The starting design is a nanobody (VHH) that lays its CDR3 loop along a strand of its target, a segment of an efflux RND transporter permease subunit from Klebsiella. All structures and outcomes here come from computation, and no affinity has been measured.

Target sequence: PNIAQTQVKLIPKAPGMTPEEVESRVITPIEQEMLGIPNQAILRSAAKYAIADITIDFTDGTDIYWARQQVAERLSGVMGDLP

Starting nanobody: EVQLQESGGGLVQAGGSLRLSCAASGRTFSIYSMGWFRQAPGKEREFVAEINWSSGSTYYADSVKGRFTISRDNAKNTVYLQMNSLKPEDTAVYYCAASEDENSAFLYWGQGTQVTVSS

Co-folded model of the target and the binder:
């Protein structure tokens, strides 16, 4: 039995982009914006063709709804600037 | 917040078919697109299919093209994944996902439904 870790999964779409473009044009800006979120423990990301796969692990005890709201608010601010 | 509920998973023989459903509730007017992902044991989550909610445009992973069809029923706020010609390699937990109208990232996820394909 594991203590459930609060984790927010985020998959931005990047149509037509190579993994290199996804990393530089999508993942990096999103990661920079997410750095300001309190209680985050680990940010993991993978660039794939036309898609980014980002997982944000929060410290134990973090409310999942609060964590998702934090991600959504920052994502809303950065997604308007992405290609 | 958008809430997603998958159904339709189960055990099926290779070559068989299943149809998965995902019902959306809550702030459904903000949905921009919906899609399906899957995760097999010991592997990372893999994109399967996506449908744009307003335009109906679809996208598929190469591994499922020609076998899987994503569709939607806007009146029921439900997306479907028709899976045909199933292979043991399709065995995974299938997750429904949604992105918001002003946001193209998948942030909202269902709890997953198990699909097992036996040979």
């Amino acid at each position: 039995p594991n203590i459930a870790q609060t984790q927010v999964k985020l998959i931005p779409k990047a149509p037509g982009m190579t993994p290199e473009e996804v990393e530089s044009r999508v993942i990096t800006p999103i990661e920079q914006e997410m750095l300001g979120i309190p209680n985050q423990a680990i940010l993991r990301s993978a660039a794939k063709y036309a898609i980014a796969d980002i997982t944000i692990d929060f410290t134990d005890g973090t409310d999942i709804y609060w964590a998702r709201q934090q991600v959504a608010e920052r994502l809303s601010g950065v997604m308007g600037d992405l290609p | 917040e958008v809430q997603l509920q998958e159904s339709g998973g189960g055990l099926v023989q290779a070559g068989g078919s299943l149809r998965l459903s995902c019902a959306a509730s809550g702030r459904t007017f903000s949905i921009y697109s919906m899609g399906w992902f899957r995760q097999a044991p010991g592997k990372e989550r893999e994109f399967v299919a996506e449908i744009n909610w307003s335009s109906g445009s679809t996208y598929y992973a190469d591994s499922v093209k020609g076998r899987f069809t994503i569709s939607r029923d806007n009146a029921k706020n439900t997306v479907y994944l028709q899976m045909n010609s199933l292979k043991p390699e399709d065995t995974a937990v299938y997750y429904c996902a949604a992105s918001e109208d002003e946001n193209s990232a998948f942030l909202y996820w269902g709890q997953g439904t198990q699909v097992t394909v036996s040979s």

Residues are numbered sequentially along each chain, not by an antibody scheme. The binder's Phe106 pairs backbone to backbone with target Ile11. On either side, binder Ala105 rests against target Leu10, Pro12 and Leu75, and binder Leu107 against target Leu10, Arg68 and Ala72, where strand meets helix. The binder's framework residues Phe37 and Trp109 cover target Ile11, and Trp109 hydrogen-bonds to the backbone of target Lys9. Around this core, target Lys13 forms a salt bridge with binder Glu50, and target Arg68 forms one with binder Glu1. Each candidate is made from the template, meaning the best design so far.

The first candidate changes the binder's leucine 107 to isoleucine, and predicted affinity decreases. Leucine lies between target Leu10 and the helix, while its isomer leaves the nanobody without a reliable placement. Side-chain shape may matter here, but there are no new contacts to show how.

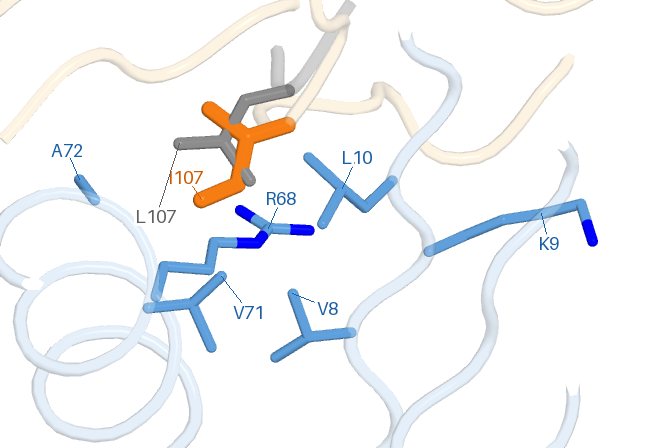
Leucine 107 to isoleucine near target Leu10, Arg68 and Ala72, with the old side chain gray, the new one orange and target residues blue. These views use one predicted model apiece and draw its polar contacts as dashes; the text counts only contacts that most of the models share.

Changing alanine 105 to valine in CDR3 is predicted to stabilize the complex. Valine touches the same target residues, Leu10, Pro12 and Leu75, and its extra methyl groups probably fill this nonpolar hollow more completely. Nearby, binder Ser104 gains a backbone hydrogen bond with target Lys13, binder Phe47 meets that lysine, and binder Asp101 reaches target Met79, although hydrogen bonds from binder Ser33 and Arg45 are lost. This candidate becomes the template.

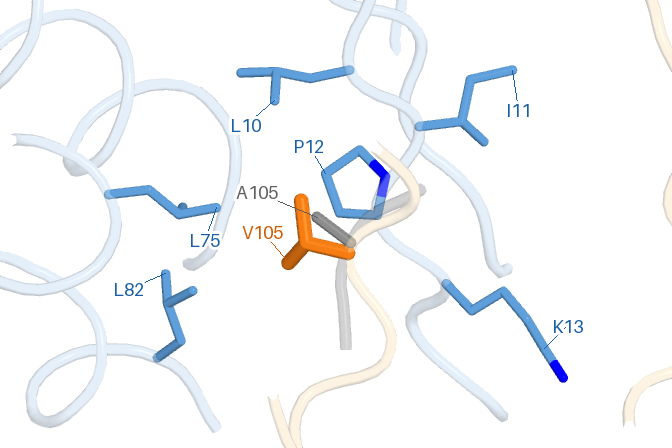
Alanine 105 to valine, with target Leu10, Pro12 and Leu75.

A candidate combining valine 105 to alanine with phenylalanine 106 to leucine scores far below the template. No dependable pose emerges. The pair removes both the valine's extra bulk and the aromatic ring that lay against target Lys13, so the cost cannot be assigned to the leucine alone.

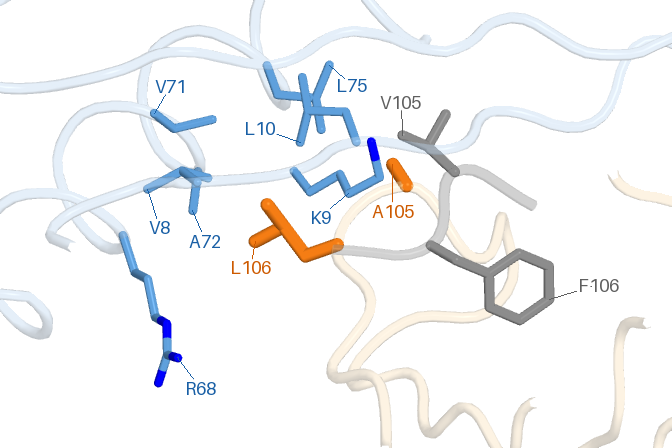
Valine 105 to alanine and phenylalanine 106 to leucine, with target Leu10, Val71 and Leu75.

Leucine 107 to isoleucine, now alongside Val105, is predicted to be harmful. The template's leucine sits against target Leu10, Val71 and Ala72, whereas the isoleucine candidate cannot be placed with confidence. The valine evidently does not make this exchange tolerable.

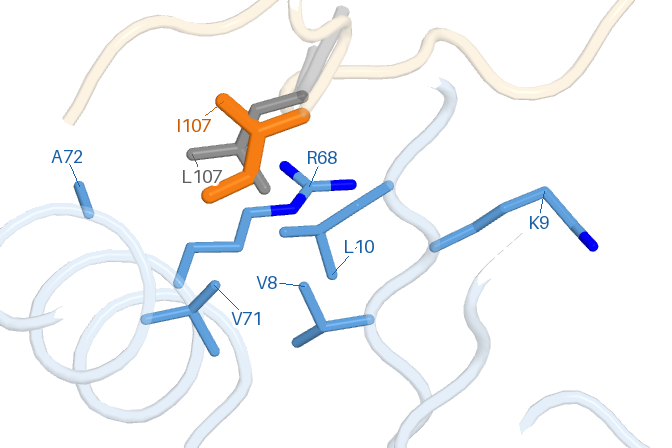
Leucine 107 to isoleucine, with target Leu10, Val71 and Ala72.

Tyrosine 108 to glutamate, at the end of CDR3, leaves predicted affinity about the same. Packing against target Arg68 gives way to a salt bridge with it, and the nanobody shifts. Binder Glu44 trades target Lys48 for target Arg44, while binder Phe47 and Asp101 leave target Lys13 and Met79. Gains and losses plausibly cancel, and the template keeps its tyrosine.

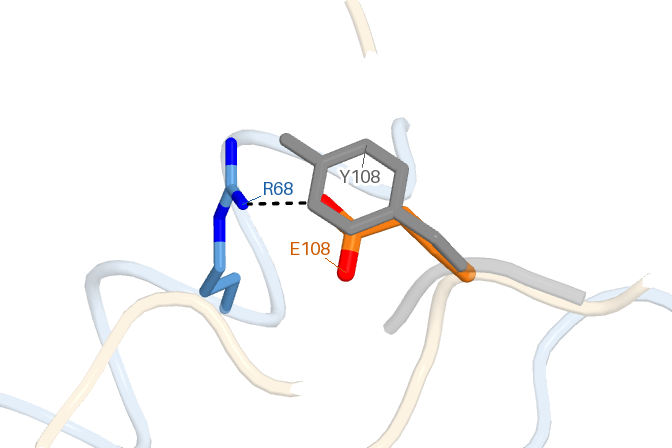
Tyrosine 108 to glutamate beside target Arg68, with the old binder laid onto the new pose.

The substitution of leucine 107 to valine is predicted to be harmless, though no improvement. In a shifted pose, the shorter side chain leaves target Leu10, Val71 and Ala72 for Val8, Ile64 and Arg68, and this alternative packing may compensate. Valine branches at the beta carbon just as isoleucine does, so branching alone cannot explain isoleucine's penalty. Leucine stays.

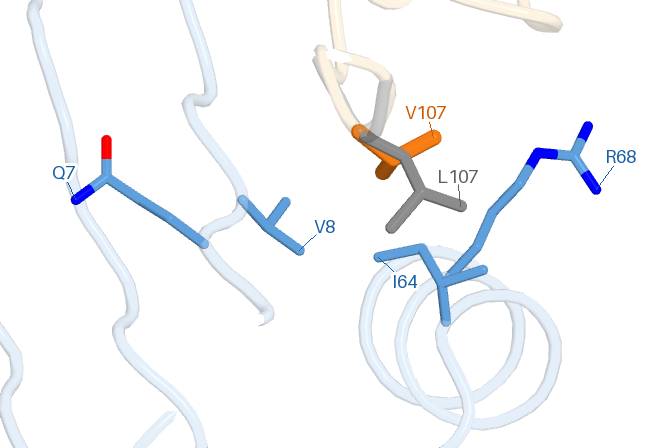
Leucine 107 to valine near target Val8, Ile64 and Arg68, with the old binder laid onto the new pose.

With glutamate 50 to aspartate in CDR2 and serine 104 to glutamine in CDR3, predicted affinity increases. Both positions engage target Lys13 as before: aspartate keeps the salt bridge, and glutamine keeps the backbone hydrogen bond and packing. A shorter acid may hold the lysine's charge with less flexibility, or a longer neighbour may cover its hydrocarbon stem better, but the contacts do not separate these possibilities. Both substitutions enter the template.

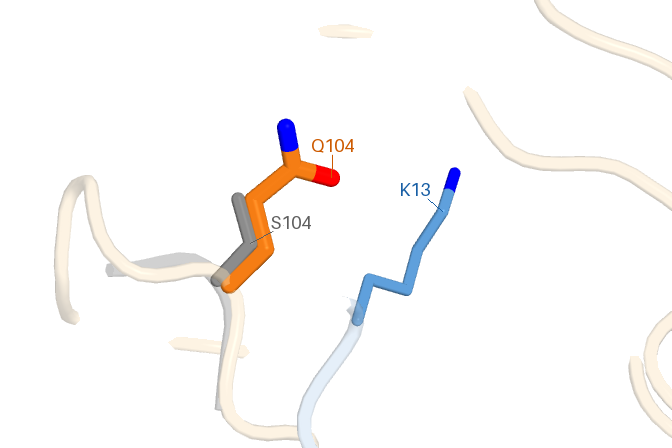
Serine 104 to glutamine beside target Lys13.

Tyrosine 59 to arginine, in CDR2, is predicted to destabilize the complex greatly. The tyrosine only grazes target Lys13, but arginine brings a positive charge close to it. Repulsion is the likely cause, showing how a position that makes little contact can still be sensitive to charge.

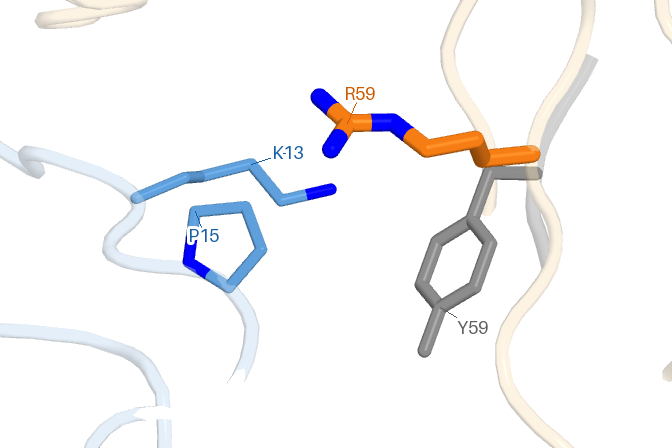
Tyrosine 59 to arginine, with target Lys13 and Pro15.

When the substitution is valine 105 to leucine, predicted affinity decreases sharply. The side chain keeps target Leu10 but exchanges Pro12 and Leu75 for Val8, Val71 and Ala72. The nanobody moves, breaking the salt bridges from its Glu1 and Glu44 to target Arg68 and Lys48. Leucine appears too large for the hollow that valine occupies.

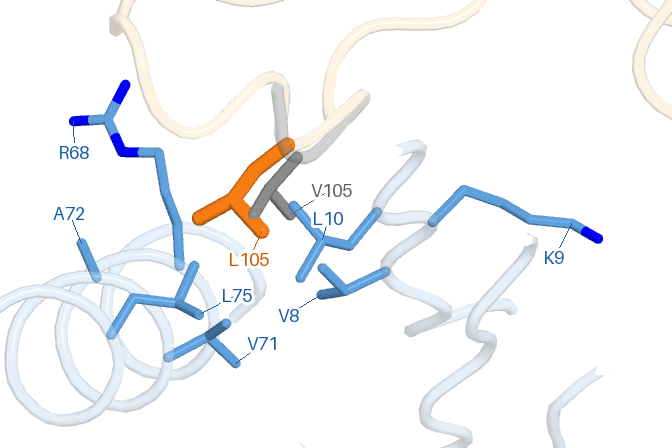
Valine 105 to leucine near target Val8, Leu10, Val71 and Ala72, with the old binder laid onto the new pose.

Pairing tyrosine 59 to arginine with leucine 107 to tyrosine gives a candidate that scores far below the template. Its placement on the target is uncertain. A phenol ring may fit poorly where leucine met the target's strand and helix, but the arginine is already very costly alone, so the ring's share is unknown.

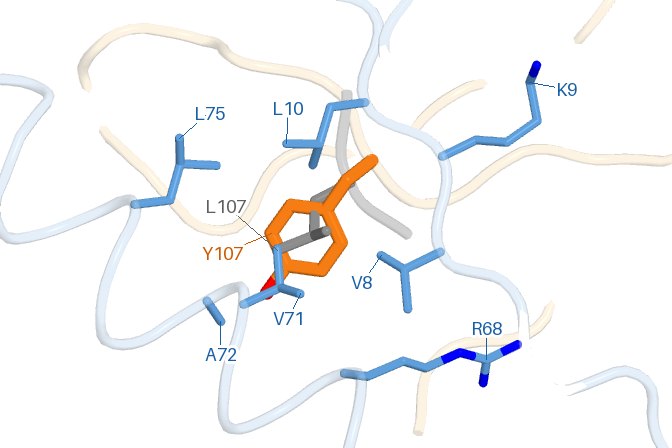
Leucine 107 to tyrosine, with target Leu10, Arg68, Val71 and Ala72.

Serine 55 to aspartate with phenylalanine 106 to tyrosine scores about level with the template. Position 55, in CDR2, makes no lasting contact in either form. Tyrosine preserves the backbone bond to target Ile11 and the packing on target Lys13, as expected of a ring that differs only by a hydroxyl. The template is unchanged.

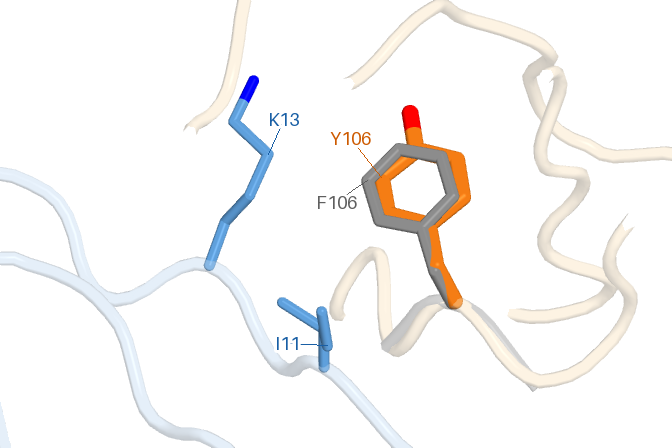
Phenylalanine 106 to tyrosine, with target Ile11 and Lys13.

Another candidate takes serine 55 to aspartate and phenylalanine 106 to tyrosine, and adds serine 33 to asparagine in CDR1 and tryptophan 53 to arginine in CDR2. The set is predicted to be helpful. Tyr106 keeps the phenylalanine's contacts, and positions 33, 53 and 55 have no persistent partner before or after. Elsewhere, binder Glu1 gains packing against target Arg68, and binder Asn103 against target Met79. Since the first pair was neutral, the added pair seems to matter, alone or in combination, though the contacts do not show why. All four pass into the template.

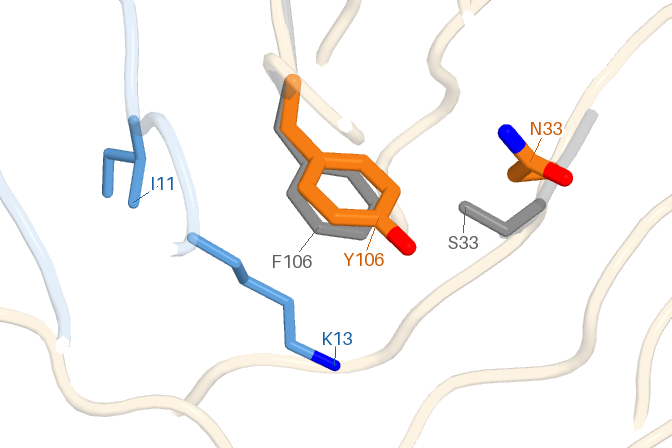
Phenylalanine 106 to tyrosine and serine 33 to asparagine, with target Ile11 and Lys13.

Aspartate 50 to asparagine is predicted to be very harmful. The aspartate lies against target Lys13 and forms a salt bridge with it; with the amide, no trustworthy pose is found. Because the two side chains are nearly the same size, the lost charge is the probable cause.

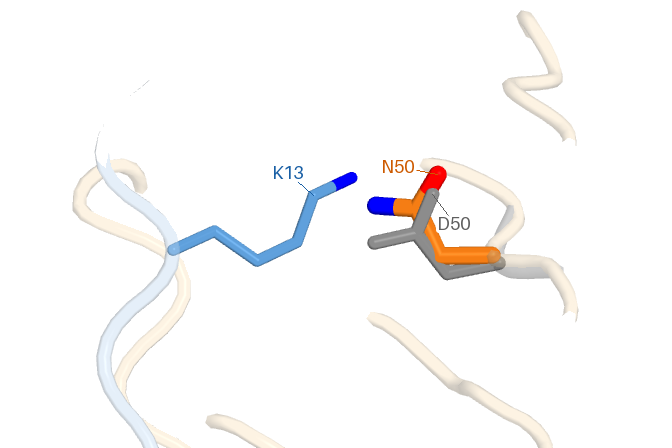
Aspartate 50 to asparagine beside target Lys13, with the candidate laid onto the template's pose.

Glutamine 104 to aspartate together with tyrosine 106 to isoleucine brings a large decrease in predicted affinity. The loop slips two residues along the target strand: binder position 104 now pairs with target Ile11 instead of Lys13, and position 106 with target Lys9 instead of Ile11. Binder Glu1 also loses target Tyr65 and Arg68. Side chains thus appear to set the register of backbone pairing, although either substitution could be responsible.

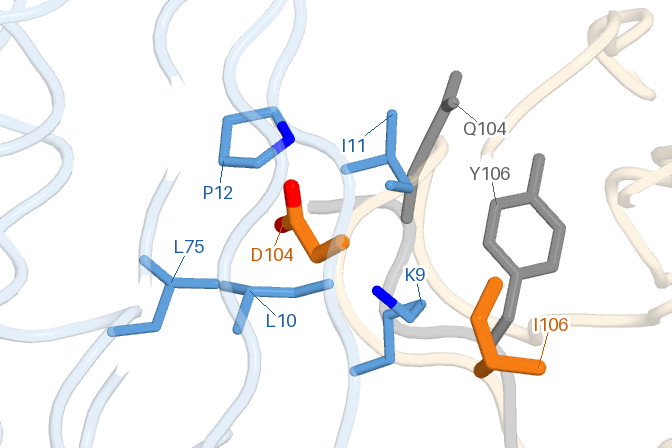
Glutamine 104 to aspartate and tyrosine 106 to isoleucine near target Lys9 and Ile11, with the old binder laid onto the new pose.

A candidate carrying aspartate 50 to serine scores far below the template. It settles into no convincing pose. A hydroxyl can form hydrogen bonds but cannot replace the salt bridge to target Lys13, which supports the inference that this position needs a negative charge.

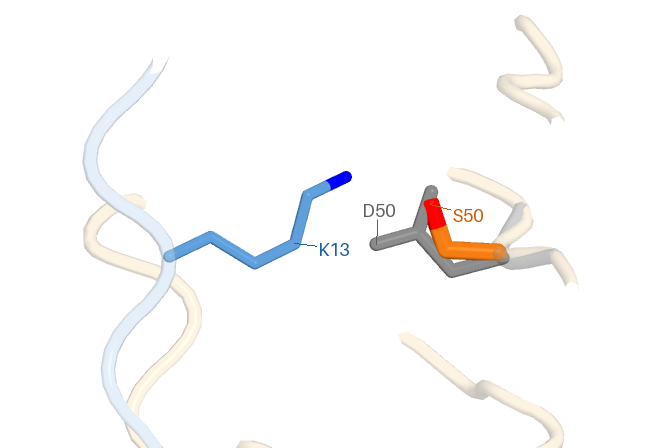
Aspartate 50 to serine beside target Lys13, with the candidate laid onto the template's pose.

Asparagine 52 to serine, glutamate 102 to aspartate, tyrosine 106 to phenylalanine and leucine 107 to tyrosine are jointly predicted to destabilize the complex severely. Positions 52 in CDR2 and 102 in CDR3 hold no regular contact either way. Tyr107 leaves the leucine's site at target Leu10, Val71 and Ala72 to lie against Ile64 and hydrogen-bond to Arg68, while the backbone of Phe106 slides from target Ile11 to Lys9. Phenylalanine held the original register in earlier templates, so the bulky tyrosine is the leading suspect, though it is not tested alone.

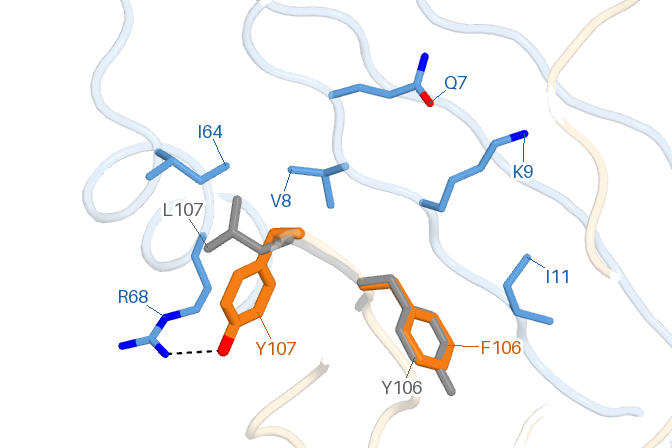
Leucine 107 to tyrosine and tyrosine 106 to phenylalanine near target Lys9, Ile11, Ile64 and Arg68, with the old binder laid onto the new pose.

Leucine 107 to isoleucine, made on the current template, scores below it. This time the contacts can be compared: isoleucine retains target Leu10 and Ala72 and gains Leu75, but loses Arg68 and Val71. Leucine's forked tip probably matches this stretch of helix better.

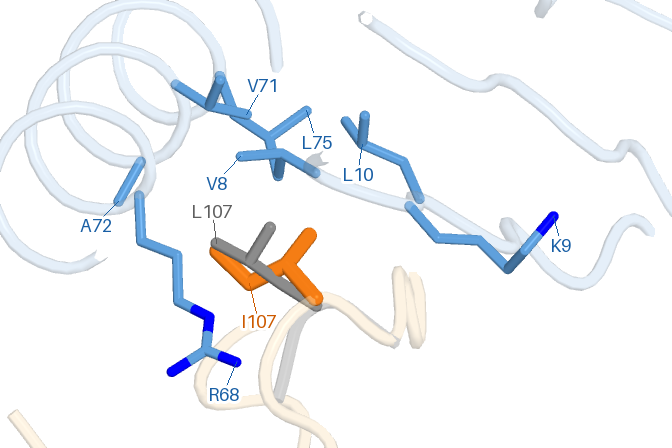
Leucine 107 to isoleucine, with target Leu10, Arg68, Val71, Ala72 and Leu75.

Combining valine 105 to alanine with leucine 107 to isoleucine decreases predicted affinity steeply. Alanine touches only target Pro12, giving up Leu10 and Leu75. Isoleucine exchanges target Arg68 for Val8, and binder Asp101 parts from target Met79. The penalty exceeds that of isoleucine alone, consistent with an underfilled hollow at position 105.

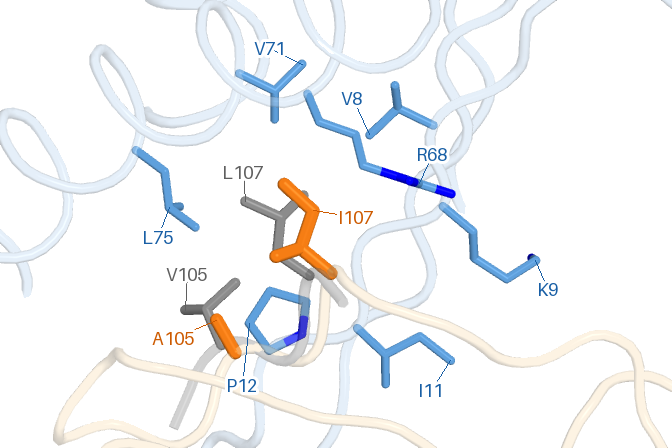
Valine 105 to alanine and leucine 107 to isoleucine, with target Val8, Pro12, Val71 and Leu75.

The best design is therefore the template carrying Asn33, Asp50, Arg53, Asp55, Gln104, Val105 and Tyr106. It scores far above the starting nanobody, and its interface is predicted with confidence.

Final sequence: EVQLQESGGGLVQAGGSLRLSCAASGRTFSIYNMGWFRQAPGKEREFVADINRSDGSTYYADSVKGRFTISRDNAKNTVYLQMNSLKPEDTAVYYCAASEDENQVYLYWGQGTQVTVSS

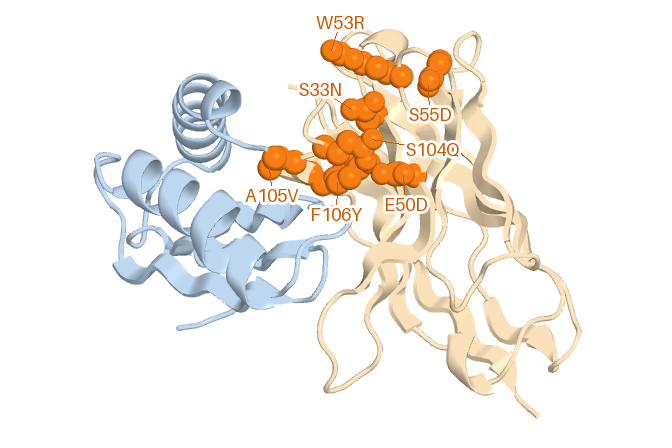
The final complex, with the target pale blue, the binder pale orange and side chains that differ from the start as orange spheres.

Against this target, the predictions favor a CDR3 held in register with the strand, with the backbones of binder residues 104 and 106 paired to target Lys13 and Ile11 and binder Trp109 bonded to target Lys9. Between strand and helix they favor closely fitted nonpolar side chains. Position 105 prefers valine to the smaller alanine or larger leucine. Position 107 suits leucine, tolerates valine in a shifted pose, and fares worse with isoleucine. At 106, either phenylalanine or tyrosine serves, while aliphatic residues there, like tyrosine at 107, appear only in combinations that score poorly.

Around target Lys13, the predictions favor an acid at binder position 50, best seen as aspartate accompanied by Gln104, and disfavor both neutralizing that acid and placing arginine at 59. At the rim, the best design keeps its Glu1 and Glu44 paired with target Arg68 and Lys48, and its Asp101 and Asn103 against target Met79. No candidate that shifts the pose scores above its template, so the predictions favor refining this fit over moving it.